How can a helical binder cover an exposed, greasy patch of β-strands while satisfying the polar and charged groups around it? That is the problem posed by this site on an SH2 domain-containing protein from a Chlamydiota bacterium.

The target sequence: MATFLNFSRAQEDNLKCVDFDVNAALRKNAWCPNLDPCKAEELLYSKPVYTYLLRPNMIGRGFSISFVHPNGTIHHDNFTLIDPRYGIWHNGNGSHVGKLEKVLCDMMECTPFDLKPLK

The starting design, a 91-residue minibinder: QEREEIYRRLLRLARSLQEDIKELRLFIRVIEYKAARQAASSAKNGGGDSEDNEKRNAEYKRIIYELKKELRETIRKQRVVREALKILAAQ

Backbone model:
Amino acid sequence: MATFLNFSRAQEDNLKCVDFDVNAALRKNAWCPNLDPCKAEELLYSKPVYTYLLRPNMIGRGFSISFVHPNGTIHHDNFTLIDPRYGIWHNGNGSHVGKLEKVLCDMMECTPFDLKPLK
Amino acid sequence: QEREEIYRRLLRLARSLQEDIKELRLFIRVIEYKAARQAASSAKNGGGDSEDNEKRNAEYKRIIYELKKELRETIRKQRVVREALKILAAQ
């Protein structure tokens, strides 16, 4: 709230290019708002490689991905939204930063064509 | 025919790389802005703090480093693609 006072609004407006909709981005990527990792594994059981869902982080702030790894097991990793205005995401474990799709592909070590959001 | 299709594919790739470069430059500016605001906030609070501020500042530095690294790589790829386009156009 008090963070607006010492920076020019014109400068902030000049940085603004596109309104980013966090909820739309999450929905396109199989967002499951009330899901724990155990339930995520149940939903992903027997699904193809790179099937994934997004869910709240169990431990604190942020988000988690759960996905079917090429080795046949279900993997989990955490990521955060650094800037909701521009949609800049970050996975600290792998030092991945960028748009959501890029960070997801980096965490799963796959291409955009491999992505299979759980339906 | 085949040469024309390869040329069009390379042209699309060059445009995609240019858009990536623009986006990376924007993201660097945004994170640098957030880092500057964090530094100003820390100085205002007497700079008293601490492991939390130091960790946050280090995280911003790491993010900026990764973005700049990707920017350099993307520019390098663009140069390669542009050189390939020049070669094809000369044939």

Target Ile82, Ile88 and Val97 form the patch, bordered by Asp83, Tyr86, His90, His96, Lys99 and Lys102. The binder lays two helices across it. All structures and binding changes here are computed, not measured. Each round edits the current lead, meaning the best binder so far.

Problem 1. What does Glu59→Phe do to the strength of the complex?

Solution. It is predicted to strengthen it. Glu59, on the binder's second helix, hydrogen-bonds to target His90. Phenylalanine gives up that bond but rests against both His90 and target Ile82. The added nonpolar contact probably outweighs the losses, which include binder Glu70's salt bridge to target Lys102. The edit is kept.

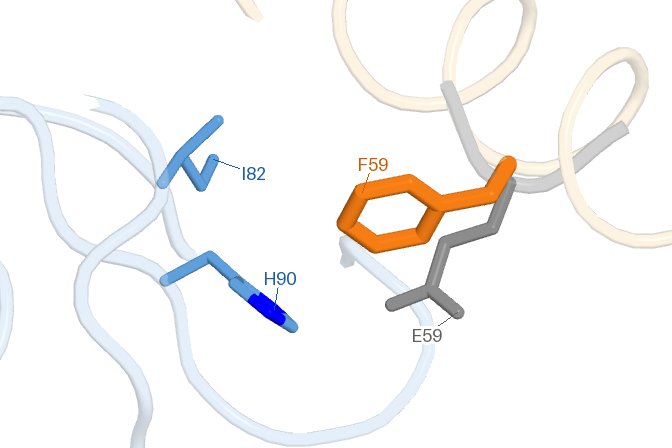
Glu59→Phe beside target Ile82 and His90, with the old side chain gray, the new orange and target residues blue. Here and below, any dashes link polar atoms that lie close in one sampled model; only those that persist from model to model count as bonds in the text.

Problem 2. With Arg62→Gln and Glu70→Gln, does the binder hold more tightly or more loosely?

Solution. More tightly, the model says. Position 62 touches target Gly94 either way. Glu70 only grazes target Lys102, whereas Gln70 lies against it and hydrogen-bonds to the backbone of target Val97, a residue binder Glu66 now also touches. An amide can donate a hydrogen bond where a carboxylate cannot, which may explain the gain, though neither edit is isolated. Both carry forward.

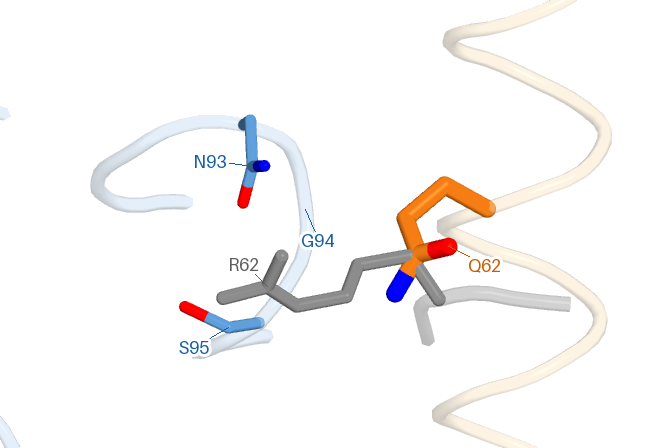
Arg62→Gln beside target Asn93, Gly94 and Ser95.

Problem 3. Is the Lys34→His, Ile63→Trp variant a weaker or stronger partner?

Solution. Far weaker by prediction, with no reliable bound structure. In the current lead, Lys34 forms a salt bridge with target Asp83, and Ile63 nestles among target Ile82, His90 and Val97. Tryptophan may be too bulky for that niche. The pair is dropped.

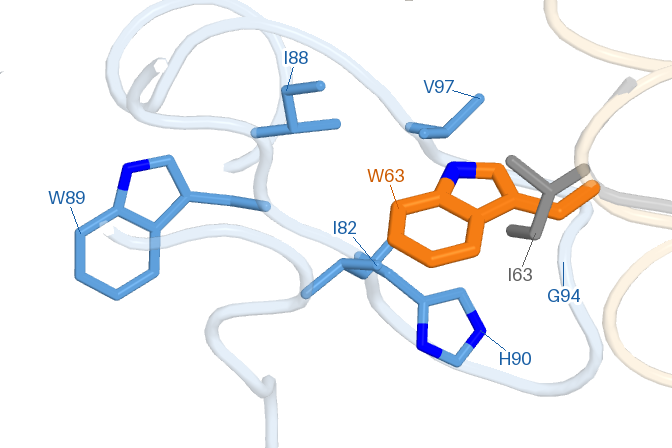
Ile63→Trp overlaid on the earlier pose, near target Ile82, His90 and Val97.

Problem 4. Do Gln62→Thr and Glu66→Lys make a weaker binder?

Solution. Yes, a weaker one in the model. Thr62 loses touch with target Gly94. Lys66 keeps target Val97, leaves Ser95, and hydrogen-bonds to His90 and the Gly94 backbone. The binder shifts, gaining contacts with target His96 and Lys102 while its Phe59 leaves His90. The new bonds apparently fail to repay the rearrangement, and the current lead stands.

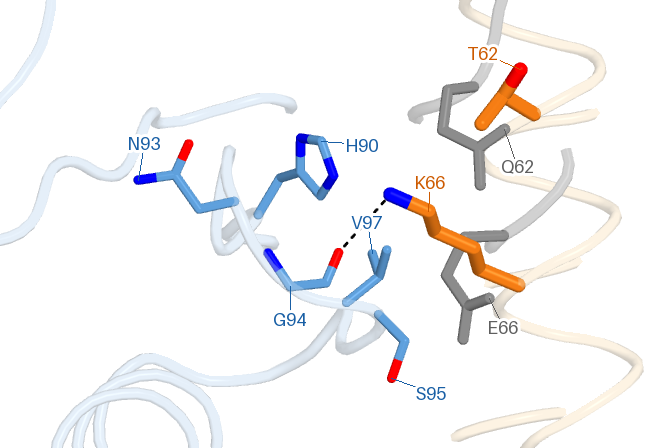
Gln62→Thr and Glu66→Lys near target His90, Gly94, Ser95 and Val97.

Problem 5. What do Glu23→Leu and Phe27→Leu do to the complex?

Solution. They sharply weaken predicted binding, leaving the binder's placement uncertain. On the first helix, Glu23 pairs with target Lys99, and Phe27 covers target Ile88, Gly98 and Lys99. Leucine supplies neither a charge nor a broad ring, so either loss could matter. Neither edit stays.

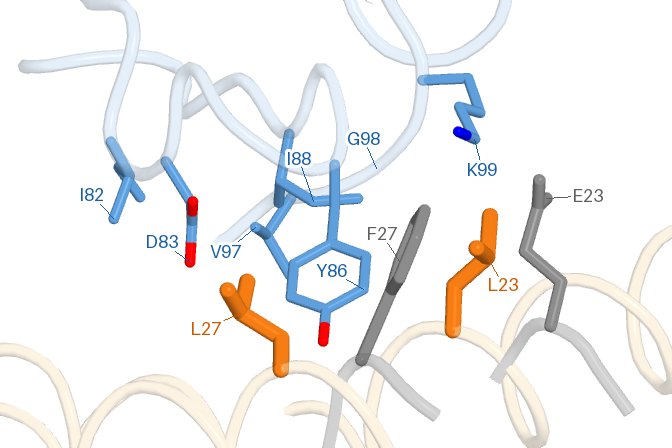
Glu23→Leu and Phe27→Leu near target Ile88, Gly98 and Lys99.

Problem 6. Do Arg29→Glu and Tyr33→Arg tighten or loosen binding?

Solution. They are expected to loosen it, and are discarded. Neither position holds a steady contact before or after, but the binder moves and its Gln62 leaves target Gly94. The contacts offer no direct explanation.

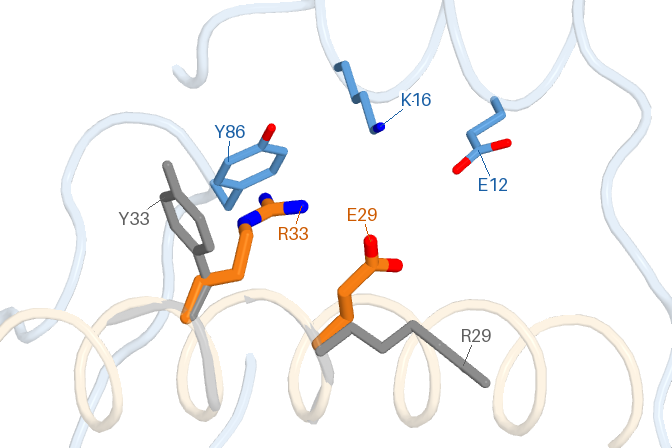
Arg29→Glu and Tyr33→Arg near target Glu12, Lys16 and Tyr86, with the old binder overlaid on the new pose.

Problem 7. Is the Asp20→Leu, Glu66→Gln variant a weaker or stronger partner?

Solution. Much weaker, the calculation suggests, and it finds no convincing arrangement. In the current lead, Asp20 has no stable partner, while Glu66 lies against target Ser95 and Val97. Removing two negative charges may be costly at a site bordered by lysines. Both edits are dropped.

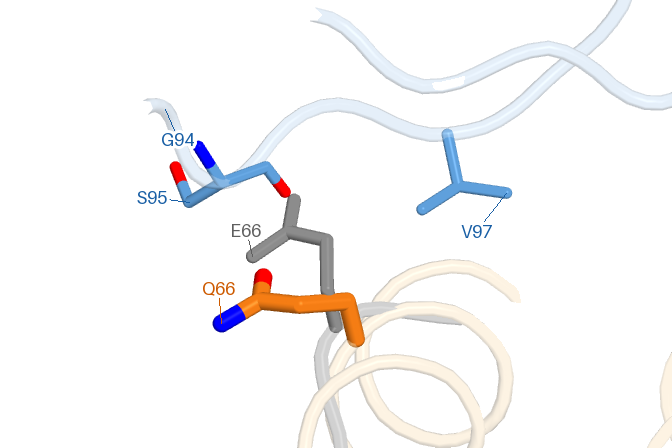
Glu66→Gln beside target Gly94, Ser95 and Val97.

Problem 8. Might Asp20→Asn and Phe27→Lys make a weaker binder?

Solution. Yes, far weaker as modelled, with no trustworthy pose. Asp20 lacks a steady contact, so suspicion falls on replacing the ring over target Ile88 with a positive charge close to target Lys99. The current lead is unchanged.

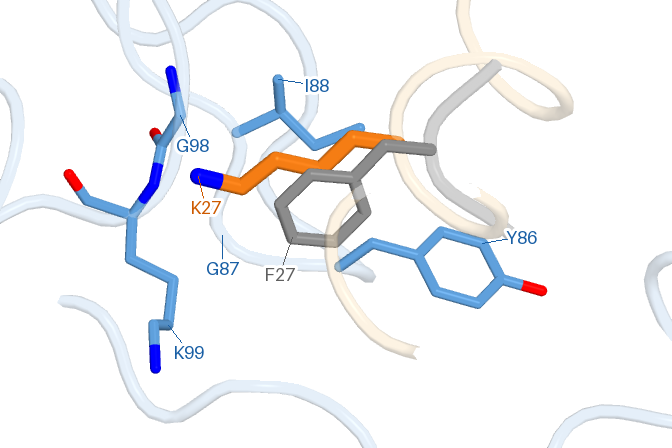
Phe27→Lys overlaid on the earlier pose, near target Ile88, Gly98 and Lys99.

Problem 9. What do Leu26→Arg and Arg37→Lys do to binding strength?

Solution. They lower it in the prediction, and are set aside. Arg26 touches target Tyr86 as leucine does, and position 37 stays unengaged. However, binder Glu23 loses its salt bridge to target Lys99, and binder Gln62 leaves target Gly94, so the cost may be indirect.

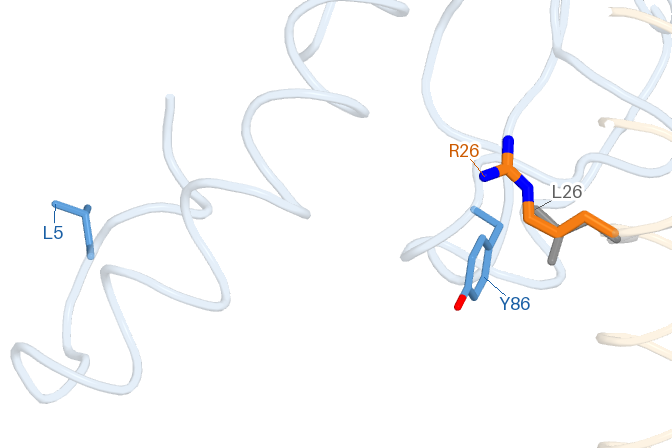
Leu26→Arg beside target Leu5 and Tyr86.

Problem 10. Does the Phe27→Met variant bind more tightly or more loosely than the current lead?

Solution. More loosely, by computation. Methionine still reaches target Ile88 and Gly98 but misses Lys99. A flexible nonpolar chain seems only a partial substitute for a flat ring, which can lie over the backbone that glycine leaves exposed. Phenylalanine stays.

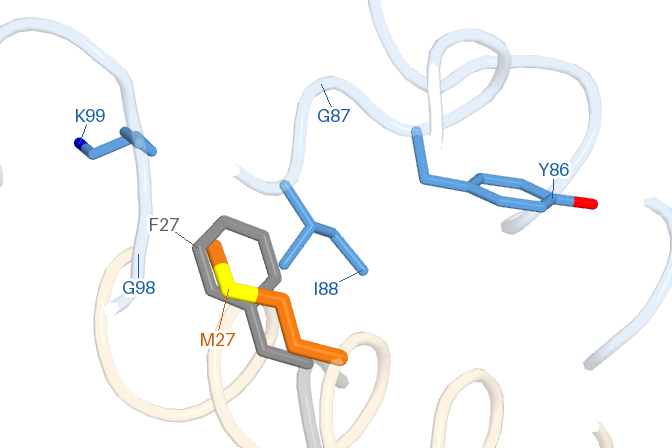
Phe27→Met near target Ile88, Gly98 and Lys99.

Problem 11. Do Leu26→Val and Ile63→Met give a weaker or stronger partner?

Solution. A far weaker one, according to the model, which cannot settle on a pose. Valine may fall short of target Tyr86, which Leu26 touches, and methionine may fit among target Ile82, His90 and Val97 less neatly than branched isoleucine. Neither is retained.

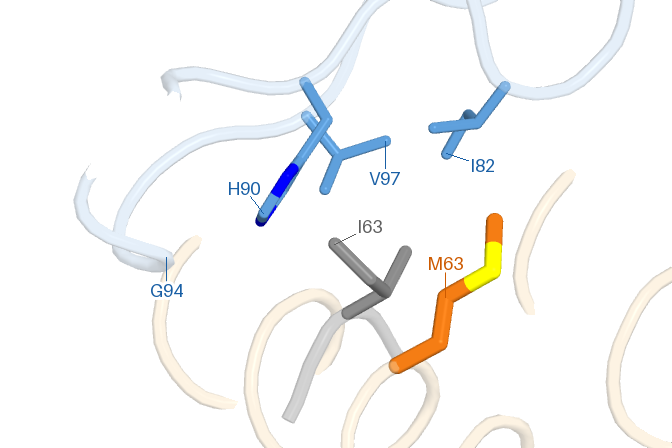
Ile63→Met near target Ile82, His90 and Val97.

Problem 12. Would Asp20→Asn with Ile31→Lys weaken the binder?

Solution. Yes, the predicted loss is large, and no dependable complex emerges. Asp20 has no regular contact, but Ile31 leans on target Ile88, where lysine would bring charge against a greasy surface. That is a plausible cause, though Asn20 is never tested alone. The pair is rejected.

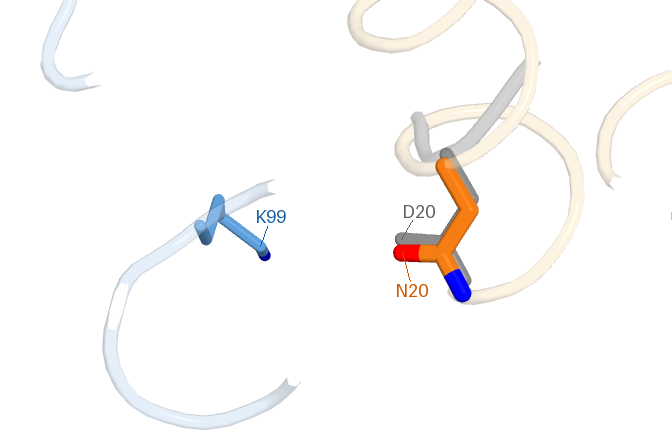
Asp20→Asn overlaid on the earlier pose, near target Lys99.

Problem 13. What does Tyr33→Leu do to the strength of the complex?

Solution. Nothing notable is predicted. Leucine picks up a contact with target Ser8 where tyrosine has no steady partner, but this peripheral touch seems worth little. The current lead keeps tyrosine.

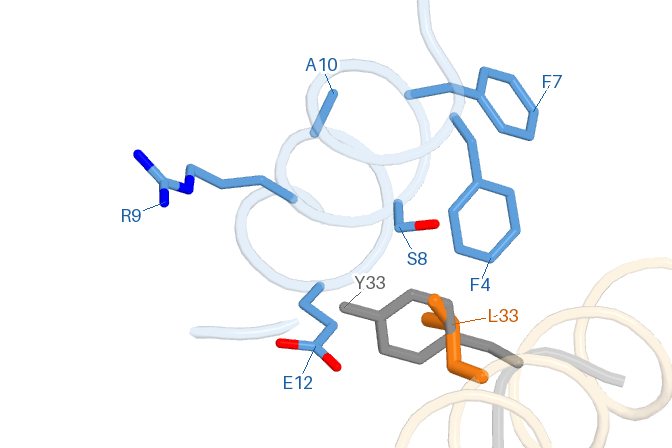
Tyr33→Leu near target Phe7, Ser8 and Arg9.

Problem 14. With Gln62→His and Ile63→Asn, is binding tighter or looser?

Solution. Much looser in the model, with the bound geometry unresolved. Gln62 touches target Gly94, while Ile63 sits among target Ile82, His90 and Val97. Burying a polar amide in place of that isoleucine is probably costly, although histidine may contribute. Both are discarded.

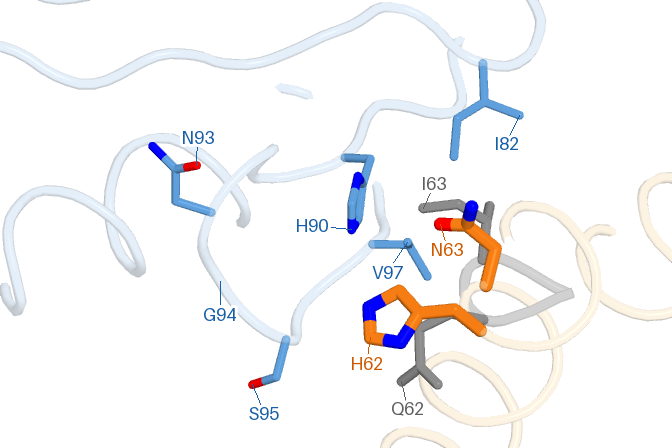
Gln62→His and Ile63→Asn near target Ile82, His90, Gly94 and Val97.

Problem 15. Is the Leu24→Tyr, Tyr33→Lys variant a weaker or stronger partner?

Solution. Stronger, it appears from the prediction, and it becomes the current lead. Leu24 has no steady contact, whereas Tyr24 just brushes target His96, Val97 and Lys102. Position 33 stays unengaged. Elsewhere, binder Asp20 gains a salt bridge to target Lys102, and binder Gln70 meets target His96 and hydrogen-bonds to it. These gains may outweigh binder Phe59 leaving target His90 and binder Gln62 leaving target Gly94, but neither edit can claim the credit alone.

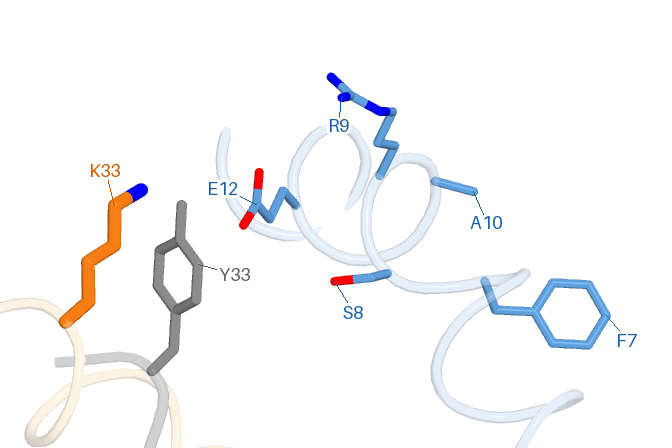
Tyr33→Lys near target Ser8, Arg9 and Glu12.

Problem 16. Does Phe27→Leu by itself make a weaker binder?

Solution. Yes, a far weaker one by calculation, without a credible pose. Phe27 spans target Ile88 and Gly98, and branched leucine presumably cannot reproduce that flat fit. Being nonpolar is apparently not enough, and the ring stays.

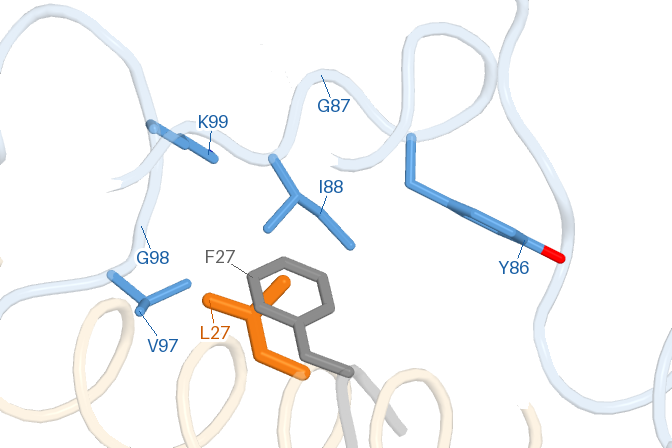
Phe27→Leu near target Ile88, Gly98 and Lys99.

Problem 17. What do Arg15→Gln and Lys34→His do to the complex?

Solution. Its computed strength hardly changes, so neither is adopted. Position 15 makes no lasting contact, and His34 replaces the salt bridge to target Asp83 with a hydrogen bond. This tolerance points to tryptophan as the likelier culprit in round 3.

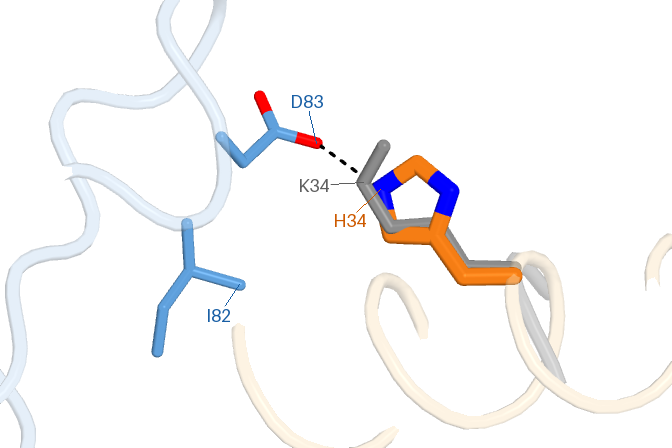
Lys34→His beside target Ile82 and Asp83.

Problem 18. Do Gln38→His and Ile63→Leu tighten or loosen the binder's hold?

Solution. They loosen its predicted hold and are dropped. Position 38 is unengaged either way. Leu63 keeps target His90 and Val97 but loses Ile82, although binder Phe59 regains His90. Even moving a side chain's branch point seems to matter here.

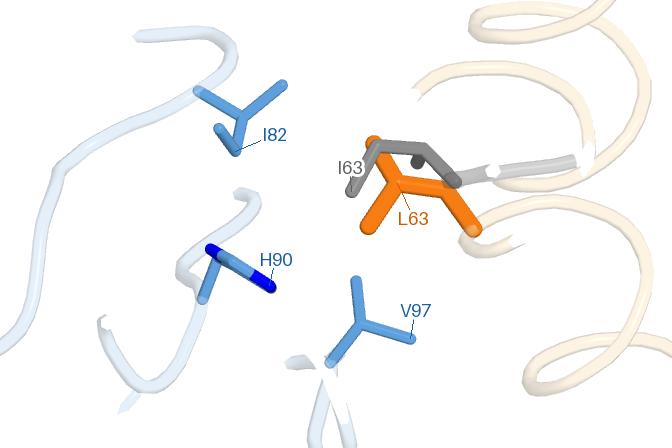
Ile63→Leu among target Ile82, His90 and Val97.

Problem 19. Is the Arg29→Pro, Lys33→Val variant a weaker or stronger partner?

Solution. Weaker, the model suggests, so the current lead stands. Neither position engages the target before or after, so contacts do not explain it. Proline interrupts helical hydrogen bonding and valine is a poor helix former, which may unsettle the first helix.

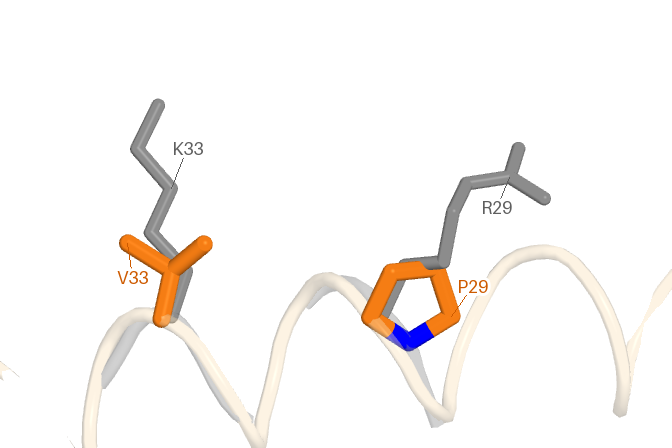
Arg29→Pro and Lys33→Val, with the old binder overlaid on the new pose.

The best design comes from round 15 and carries Leu24→Tyr, Tyr33→Lys, Glu59→Phe, Arg62→Gln and Glu70→Gln. It is predicted to bind far better than the start, with a confidently modelled interface.

Its sequence: QEREEIYRRLLRLARSLQEDIKEYRLFIRVIEKKAARQAASSAKNGGGDSEDNEKRNAFYKQIIYELKKQLRETIRKQRVVREALKILAAQ

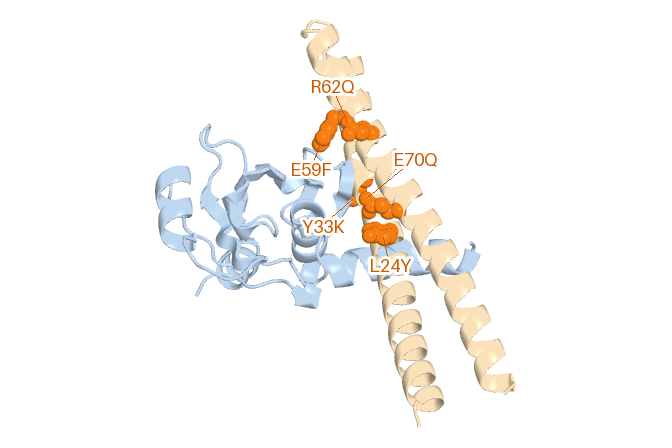
The final complex, with the target pale blue, the binder pale orange and side chains that differ from the start as orange spheres.

The predictions favor a closely fitted nonpolar core. On the binder, that means a flat aromatic ring at 27 over target Ile88 and Gly98, isoleucine at 63 among target Ile82, His90 and Val97, and phenylalanine at 59 against target Ile82. Binder Leu26, Val30 and Leu67 extend this cover across target Tyr86, Ile88 and Val97.

Around the core, the favored design matches polar partners: acids at binder 20 and 23 for target Lys102 and Lys99, lysine or histidine at 34 for target Asp83, and glutamine at 70 for target His96 and the Val97 backbone. The predictions argue against replacing binder Phe27 and, less firmly because those edits come in pairs, against reshaping Ile63, putting charge at 31, removing the rim's acids at 20, 23 and 66, or placing proline within the first helix.